Scientist: The target is a phage tail assembly protein from Achromobacter: MSAKTITGKLSFGVEFDGQDHVEFELRLFTAGDNIAALMEVGPENGMRLSCAMLARALMRLGDIPKDALTYAFLAENLVDDDFDVLMLAQSELKKKLRLSSASSPTIGKPSPSLESTATASDVSGA

The starting design is a 71-residue minibinder: SDREIELAMEIFRILLDYYLKRYPPDRREEAIRKAASSFRQQIELMFTSEDIYREAIRRRDREIERLMREQ

Folding the sequences together gives this model.
């Protein structure tokens, strides 16, 4: 997966090796992440399942080593507010990528004259 | 992609197997509906393509129809 990620900051952050880490980079969940999470924690607790998927999709959290960003670590150290931040970031990235792939006519706007025309770099204005 | 659809349907199979094993036979429909609802929630989080999402939902619905006829 190339550079389709979202960056942001946690509200409280996570302590690791005596430092607080707040800056994150997150990619979208994949089917593989879901399967791995289901095998690790089962489907009955949606928050555990999402946390297990976050552990796989979290490309970076501050300076914490990638191999330390496990489900167990996040479940123990990520406060509820920051879990919500990461899940919202998932939704934001998903919406951003769906809009960029969908052009315009499906959003209920009467014409594709706004951002899709500008972002398409078409020559209709030139 | 075809791989994403195949993996999505693997997720549905995993969910079906999980819930069908935990529900008694006279509540099989509830297990199937629970698996279907869980599946929709999971693929909603994962897919960036509306085409893949819609195809996964379509295949889920066909499998549910088949399973409901078998009981």
């Amino acid at each position: 997966m190339s550079a389709k990620t979202i960056t942001g900051k946690l509200s409280f952050g996570v302590e690791f090796d005596g430092q607080d880490h707040v800056e994150f980079e997150l990619r979208l969940f994949t089917a593989g992440d879901n399967i791995a999470a289901l095998m690790e924690v089962g489907p009955e607790n949606g928050m555990r399942l999402s946390c297990a998927m976050l552990a796989r999709a979290l490309m970076r959290l501050g300076d914490i080593p990638k191999d330390a960003l496990t489900y167990a670590f996040l479940a123990e150290n990520l406060v509820d507010d920051d879990f919500d931040v990461l899940m919202l970031a998932q939704s934001e990235l998903k919406k951003k990528l769906r809009l960029s792939s969908a052009s315009s006519p499906t959003i209920g706007k009467p014409s594709p004259s706004l951002e899709s025309t500008a972002t398409a770099s078409d020559v209709s204005g030139a | 992609s075809d791989r994403e659809i195949e993996l999505a349907m693997e997720i549905f199979r995993i969910l079906l197997d999980y819930y069908l094993k935990r529900y008694p036979p006279d509540r099989r429909e509830e297990a199937i509906r629970k698996a279907a609802s869980s599946f929709r929630q999971q693929i909603e989080l994962m897919f960036t393509s509306e085409d893949i999402y819609r195809e996964a939902i379509r295949r889920r619905d066909r499998e549910i129809e088949r399973l409901m006829r078998e009981q």

How does it sit?

Colleague: Every structure and outcome here is computed, reflecting a model's judgment of the interface rather than a measurement. The binder's first helix lays Leu7, Glu10, Ile11 and Ile14 along a target helix bearing Ala31, Asn34, Ile35 and Leu38. Further along, binder Leu15, Tyr18 and Tyr19 meet the target loop at Pro43. Binder Gln42 and Met46 flank target Asn34, and nearby backbone hydrogen-bonds to target Lys94 and Arg98.

Scientist: What does F47Y do, in the loop after the binder's second helix?

Colleague: Computed binding goes up, making this the current lead. Phe47 offers a backbone hydrogen bond to target Arg98, whereas Tyr47 rests against target Leu28 and Lys94. The more polar ring may suit a surface mixing hydrocarbon with charge.

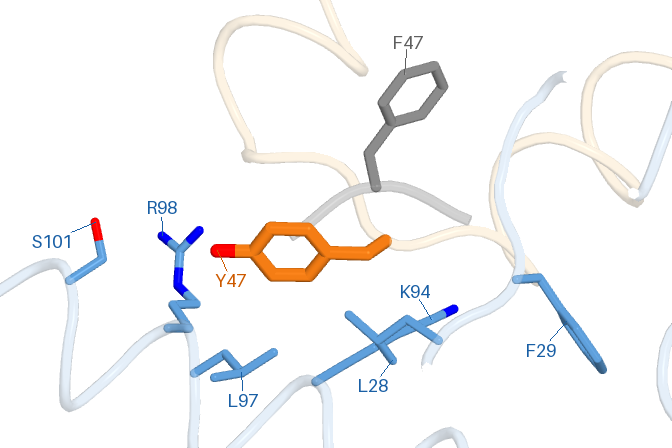
F47Y near target Leu28, Lys94 and Arg98, with the old side chain gray, the new one orange and target residues blue. Here and below, any dashes link polar atoms that lie close in one sampled model; the text counts only contacts that most of the models share.

Scientist: And Y18E, in the first helix?

Colleague: Predicted binding goes down. Tyr18 lies against target Pro43 and Glu44 and hydrogen-bonds to the latter. The glutamate design has no reliable placement, so lost packing and charge repulsion are only plausible explanations.

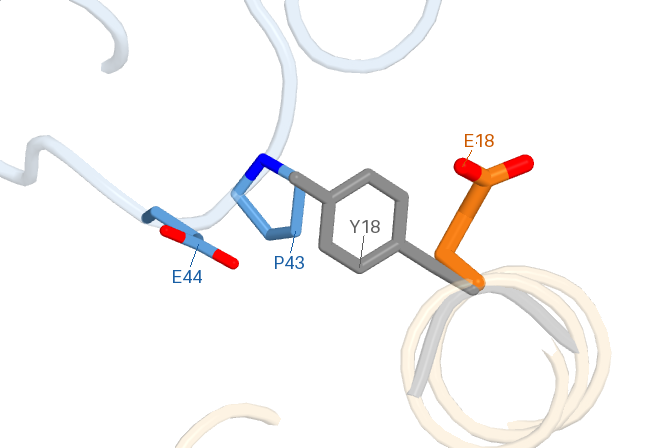
Y18E overlaid on the earlier pose, beside target Pro43 and Glu44.

Scientist: What about E50Q, in the third helix?

Colleague: It lowers computed binding. The change removes a negative charge, but neither residue keeps a steady hold on the target, so the contacts don't explain it.

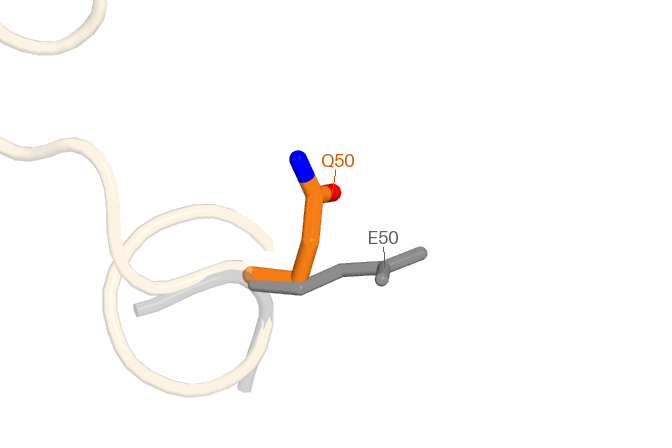
E50Q, with the old binder overlaid on the new pose and no target residue close enough to draw.

Scientist: How does L15M fare, back in the first helix?

Colleague: Binding is predicted to go down. In the current lead, Leu15 nestles against target Leu38 and Pro43. Methionine is longer and more flexible, but this design's pose is too uncertain to show what it does there.

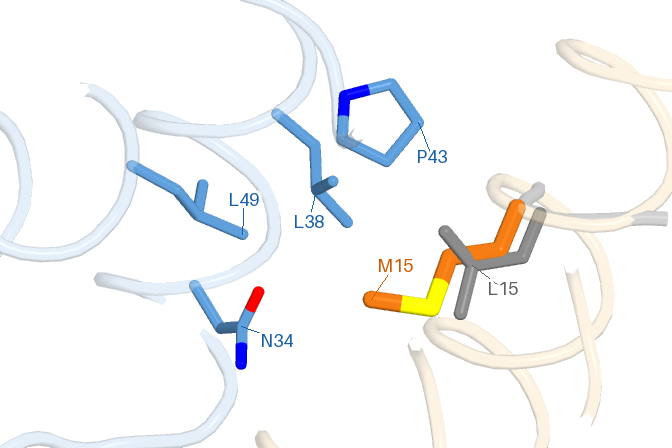
L15M among target Asn34, Leu38, Pro43 and Leu49.

Scientist: Suppose the loop takes Y47Q?

Colleague: Computed binding falls. Gln47 hydrogen-bonds to target Ser91 and Lys94 but gives up tyrosine's contact with Leu28. Binder Gln42 also leaves target Leu49, and binder Leu45 loses its backbone bond to Lys94. The new polar contacts apparently don't repay those losses.

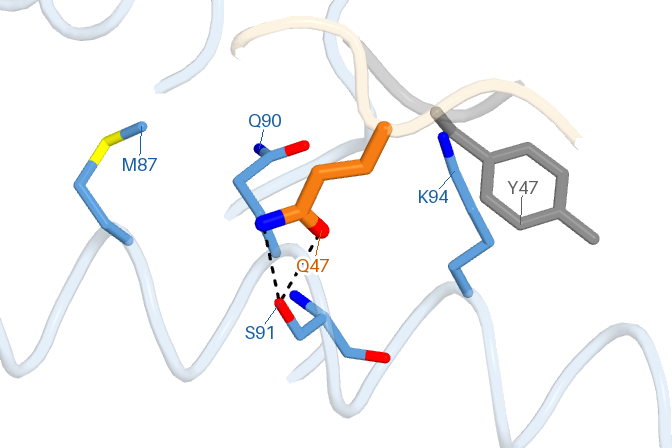
Y47Q near target Ser91 and Lys94, with the old binder overlaid on the new pose.

Scientist: What happens with Y18F?

Colleague: Modelled binding stays about level, and the current lead keeps tyrosine. Phenylalanine still covers target Pro43 and Glu44 without the hydrogen bond, suggesting that the ring matters more than the hydroxyl.

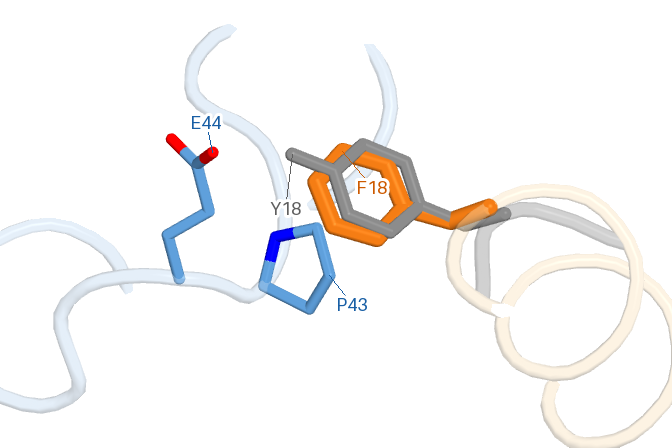
Y18F beside target Pro43 and Glu44.

Scientist: And Y18R?

Colleague: Computed binding goes down sharply. Arginine could in principle pair with target Glu44, but no dependable pose emerges. A complementary charge seems a poor substitute for a ring against target Pro43.

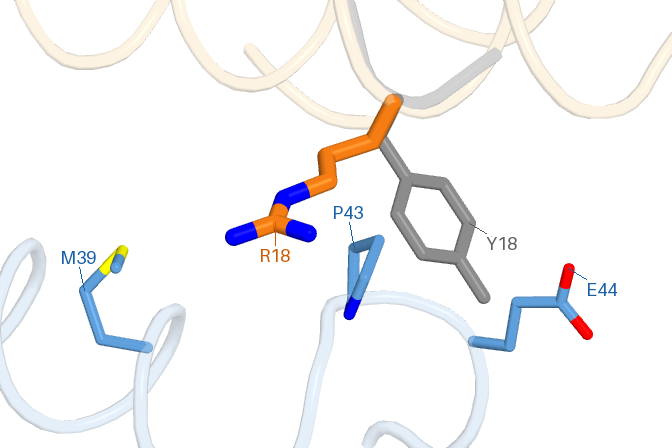
Y18R overlaid on the earlier pose, near target Met39, Pro43 and Glu44.

Scientist: What of E44D, in the binder's own second helix?

Colleague: Predicted binding is essentially unchanged, so glutamate stays. Both residues hydrogen-bond to target Lys94 through the backbone, which probably makes side-chain length unimportant.

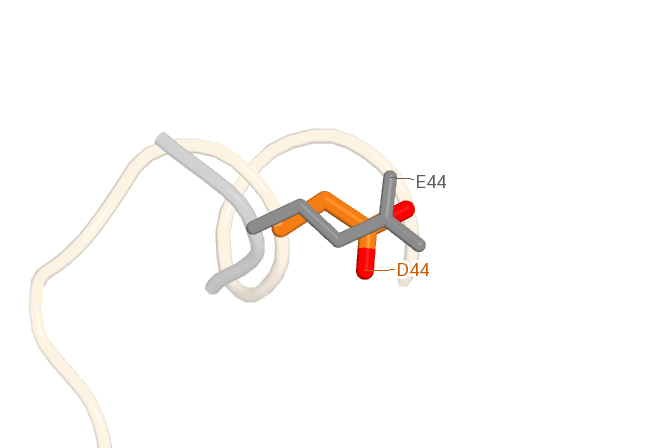
E44D on the binder, with no target residue near enough to draw.

Scientist: Where does L15G leave things?

Colleague: Computed binding holds about steady, and the change isn't kept. Glycine loses leucine's contact with target Leu38 and only grazes Pro43. That packing appears dispensable, so methionine's drop may come from something it introduces.

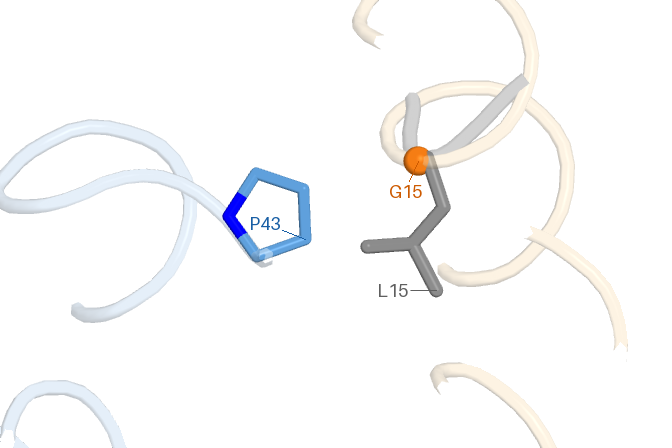
L15G beside target Pro43, with the old binder overlaid on the new pose.

Scientist: How about M46L, in the loop?

Colleague: That raises computed binding, and it joins Tyr47 in the current lead. Leucine keeps methionine's contacts with target Thr30, Ala31 and Asn34 and adds Phe29, though the backbone bond to Lys94 goes. Binder Thr48 now meets Lys94, while Tyr47 leaves target Leu28. The branched side chain may fit this patch more snugly.

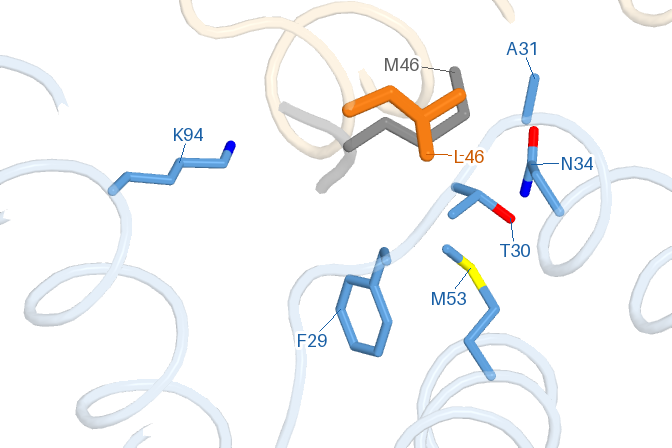
M46L near target Phe29, Thr30, Ala31 and Asn34.

Scientist: And L46G at the same position?

Colleague: There is a large drop in predicted binding. Of leucine's contacts, only a brush with target Phe29 survives, and binder Thr48 loses target Lys94 and Arg98. Binder Ile11 and Gln42 gain contacts, but these seem not to offset an emptied patch and a possibly looser loop.

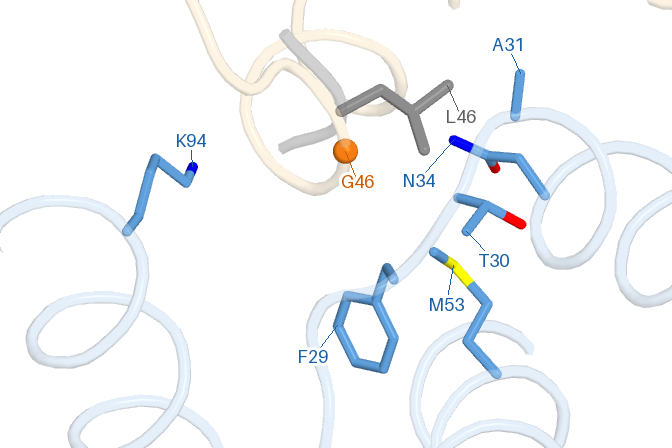
L46G near target Phe29, Thr30, Ala31 and Asn34.

Scientist: What does Y18T give?

Colleague: Computed binding goes down a long way. Threonine retains target Pro43, but both it and binder Tyr19 lose target Glu44, which forms a salt bridge with binder Arg22 instead. Together with the other changes here, that points to a need for a broad aromatic face.

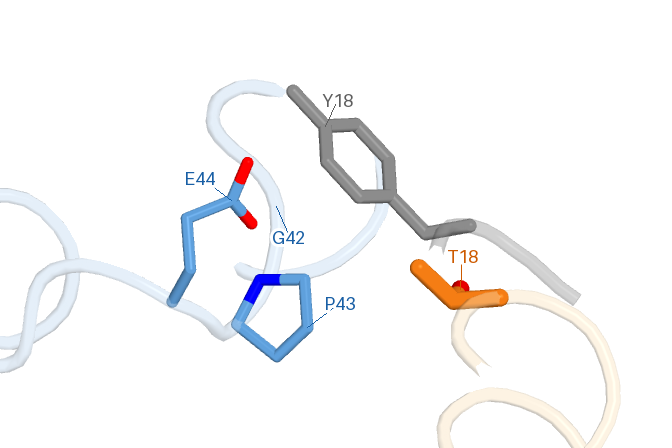
Y18T beside target Gly42, Pro43 and Glu44.

Scientist: And I11E, in the first helix?

Colleague: Modelled binding falls steeply. Ile11 sits against target Ala31, Asn34 and Ile35, while the glutamate design cannot be placed with confidence. Burying a charge on that largely nonpolar surface is likely costly.

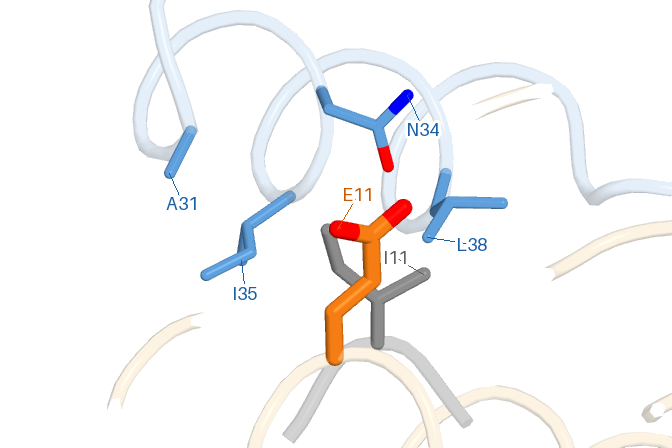
I11E among target Ala31, Asn34, Ile35 and Leu38.

Scientist: What about A8H, a turn earlier?

Colleague: Computed binding goes up, and this design becomes the current lead. Alanine has no lasting contact, and histidine only skims target Ala31. Elsewhere, binder Tyr47 gains target Leu28, Lys94 and Arg98, while binder Leu7, Leu46 and Thr48 lose packing on target Ala31, Asn34 and Lys94, respectively. The benefit may be indirect, through a resettled loop.

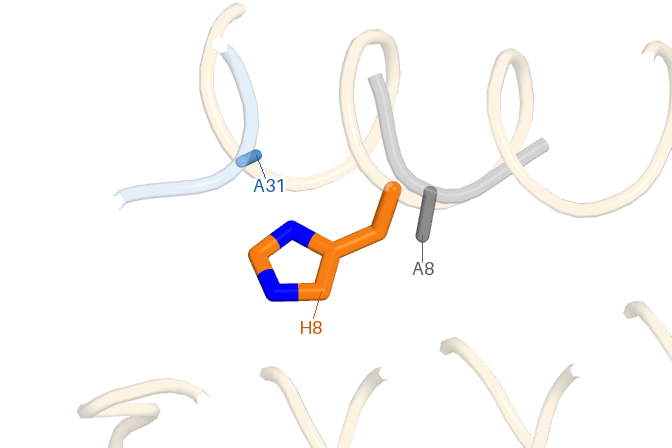
A8H beside target Ala31.

Scientist: How does Q42N do, in the second helix?

Colleague: Predicted binding rises, so the current lead takes this change too. Both amides lie against target Asn34 and hydrogen-bond to it. The shorter one may be easier to hold in place, but the contacts show no difference.

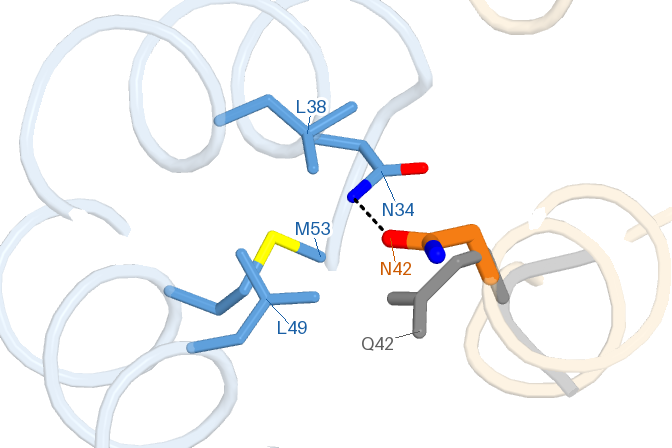
Q42N near target Asn34, Leu38, Leu49 and Met53.

Scientist: And L7A, in the first helix?

Colleague: Computed binding hardly moves, and leucine stays. Either residue makes only glancing contact with target Ala31 and Ile35, so there is probably little to lose.

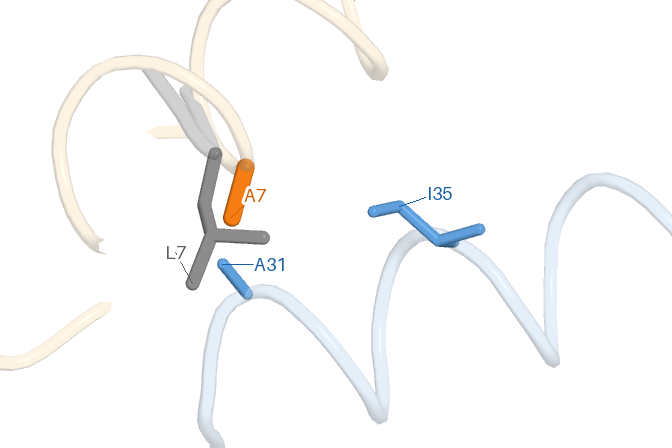
L7A beside target Ala31 and Ile35.

Scientist: Which design is best overall?

Colleague: The one carrying F47Y, M46L, A8H and Q42N. Its computed binding is far above the start's, and its interface is confidently predicted. Its sequence is: SDREIELHMEIFRILLDYYLKRYPPDRREEAIRKAASSFRQNIELLYTSEDIYREAIRRRDREIERLMREQ

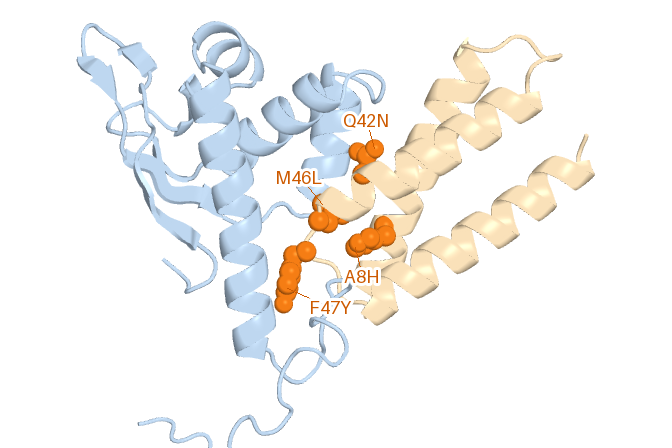
The final complex, with the target pale blue, the binder pale orange and the side chains changed from the start as orange spheres.

Scientist: So what does this target want from a binder?

Colleague: The predictions favor a nonpolar helix face, with binder Ile11 and Ile14 covering the target helix from Ala31 to Met39, and an aromatic ring at binder position 18 against target Pro43 and Glu44. They prefer a short amide at binder 42 for target Asn34, leucine at 46 for target Phe29 through Ala31, and tyrosine at 47 for target Leu28, Lys94, Leu97 and Arg98. Histidine at binder 8 helps, perhaps indirectly, and positions 7, 15 and 44 tolerate smaller residues.

On the binder, they disfavor glutamate at 11, charged or small polar residues at 18, glycine at 46 and glutamine at 47, along with methionine at 15 and glutamine at 50 for less clear reasons. Where a design trades aromatic packing for new hydrogen bonds or a salt bridge, the predictions favor keeping the ring.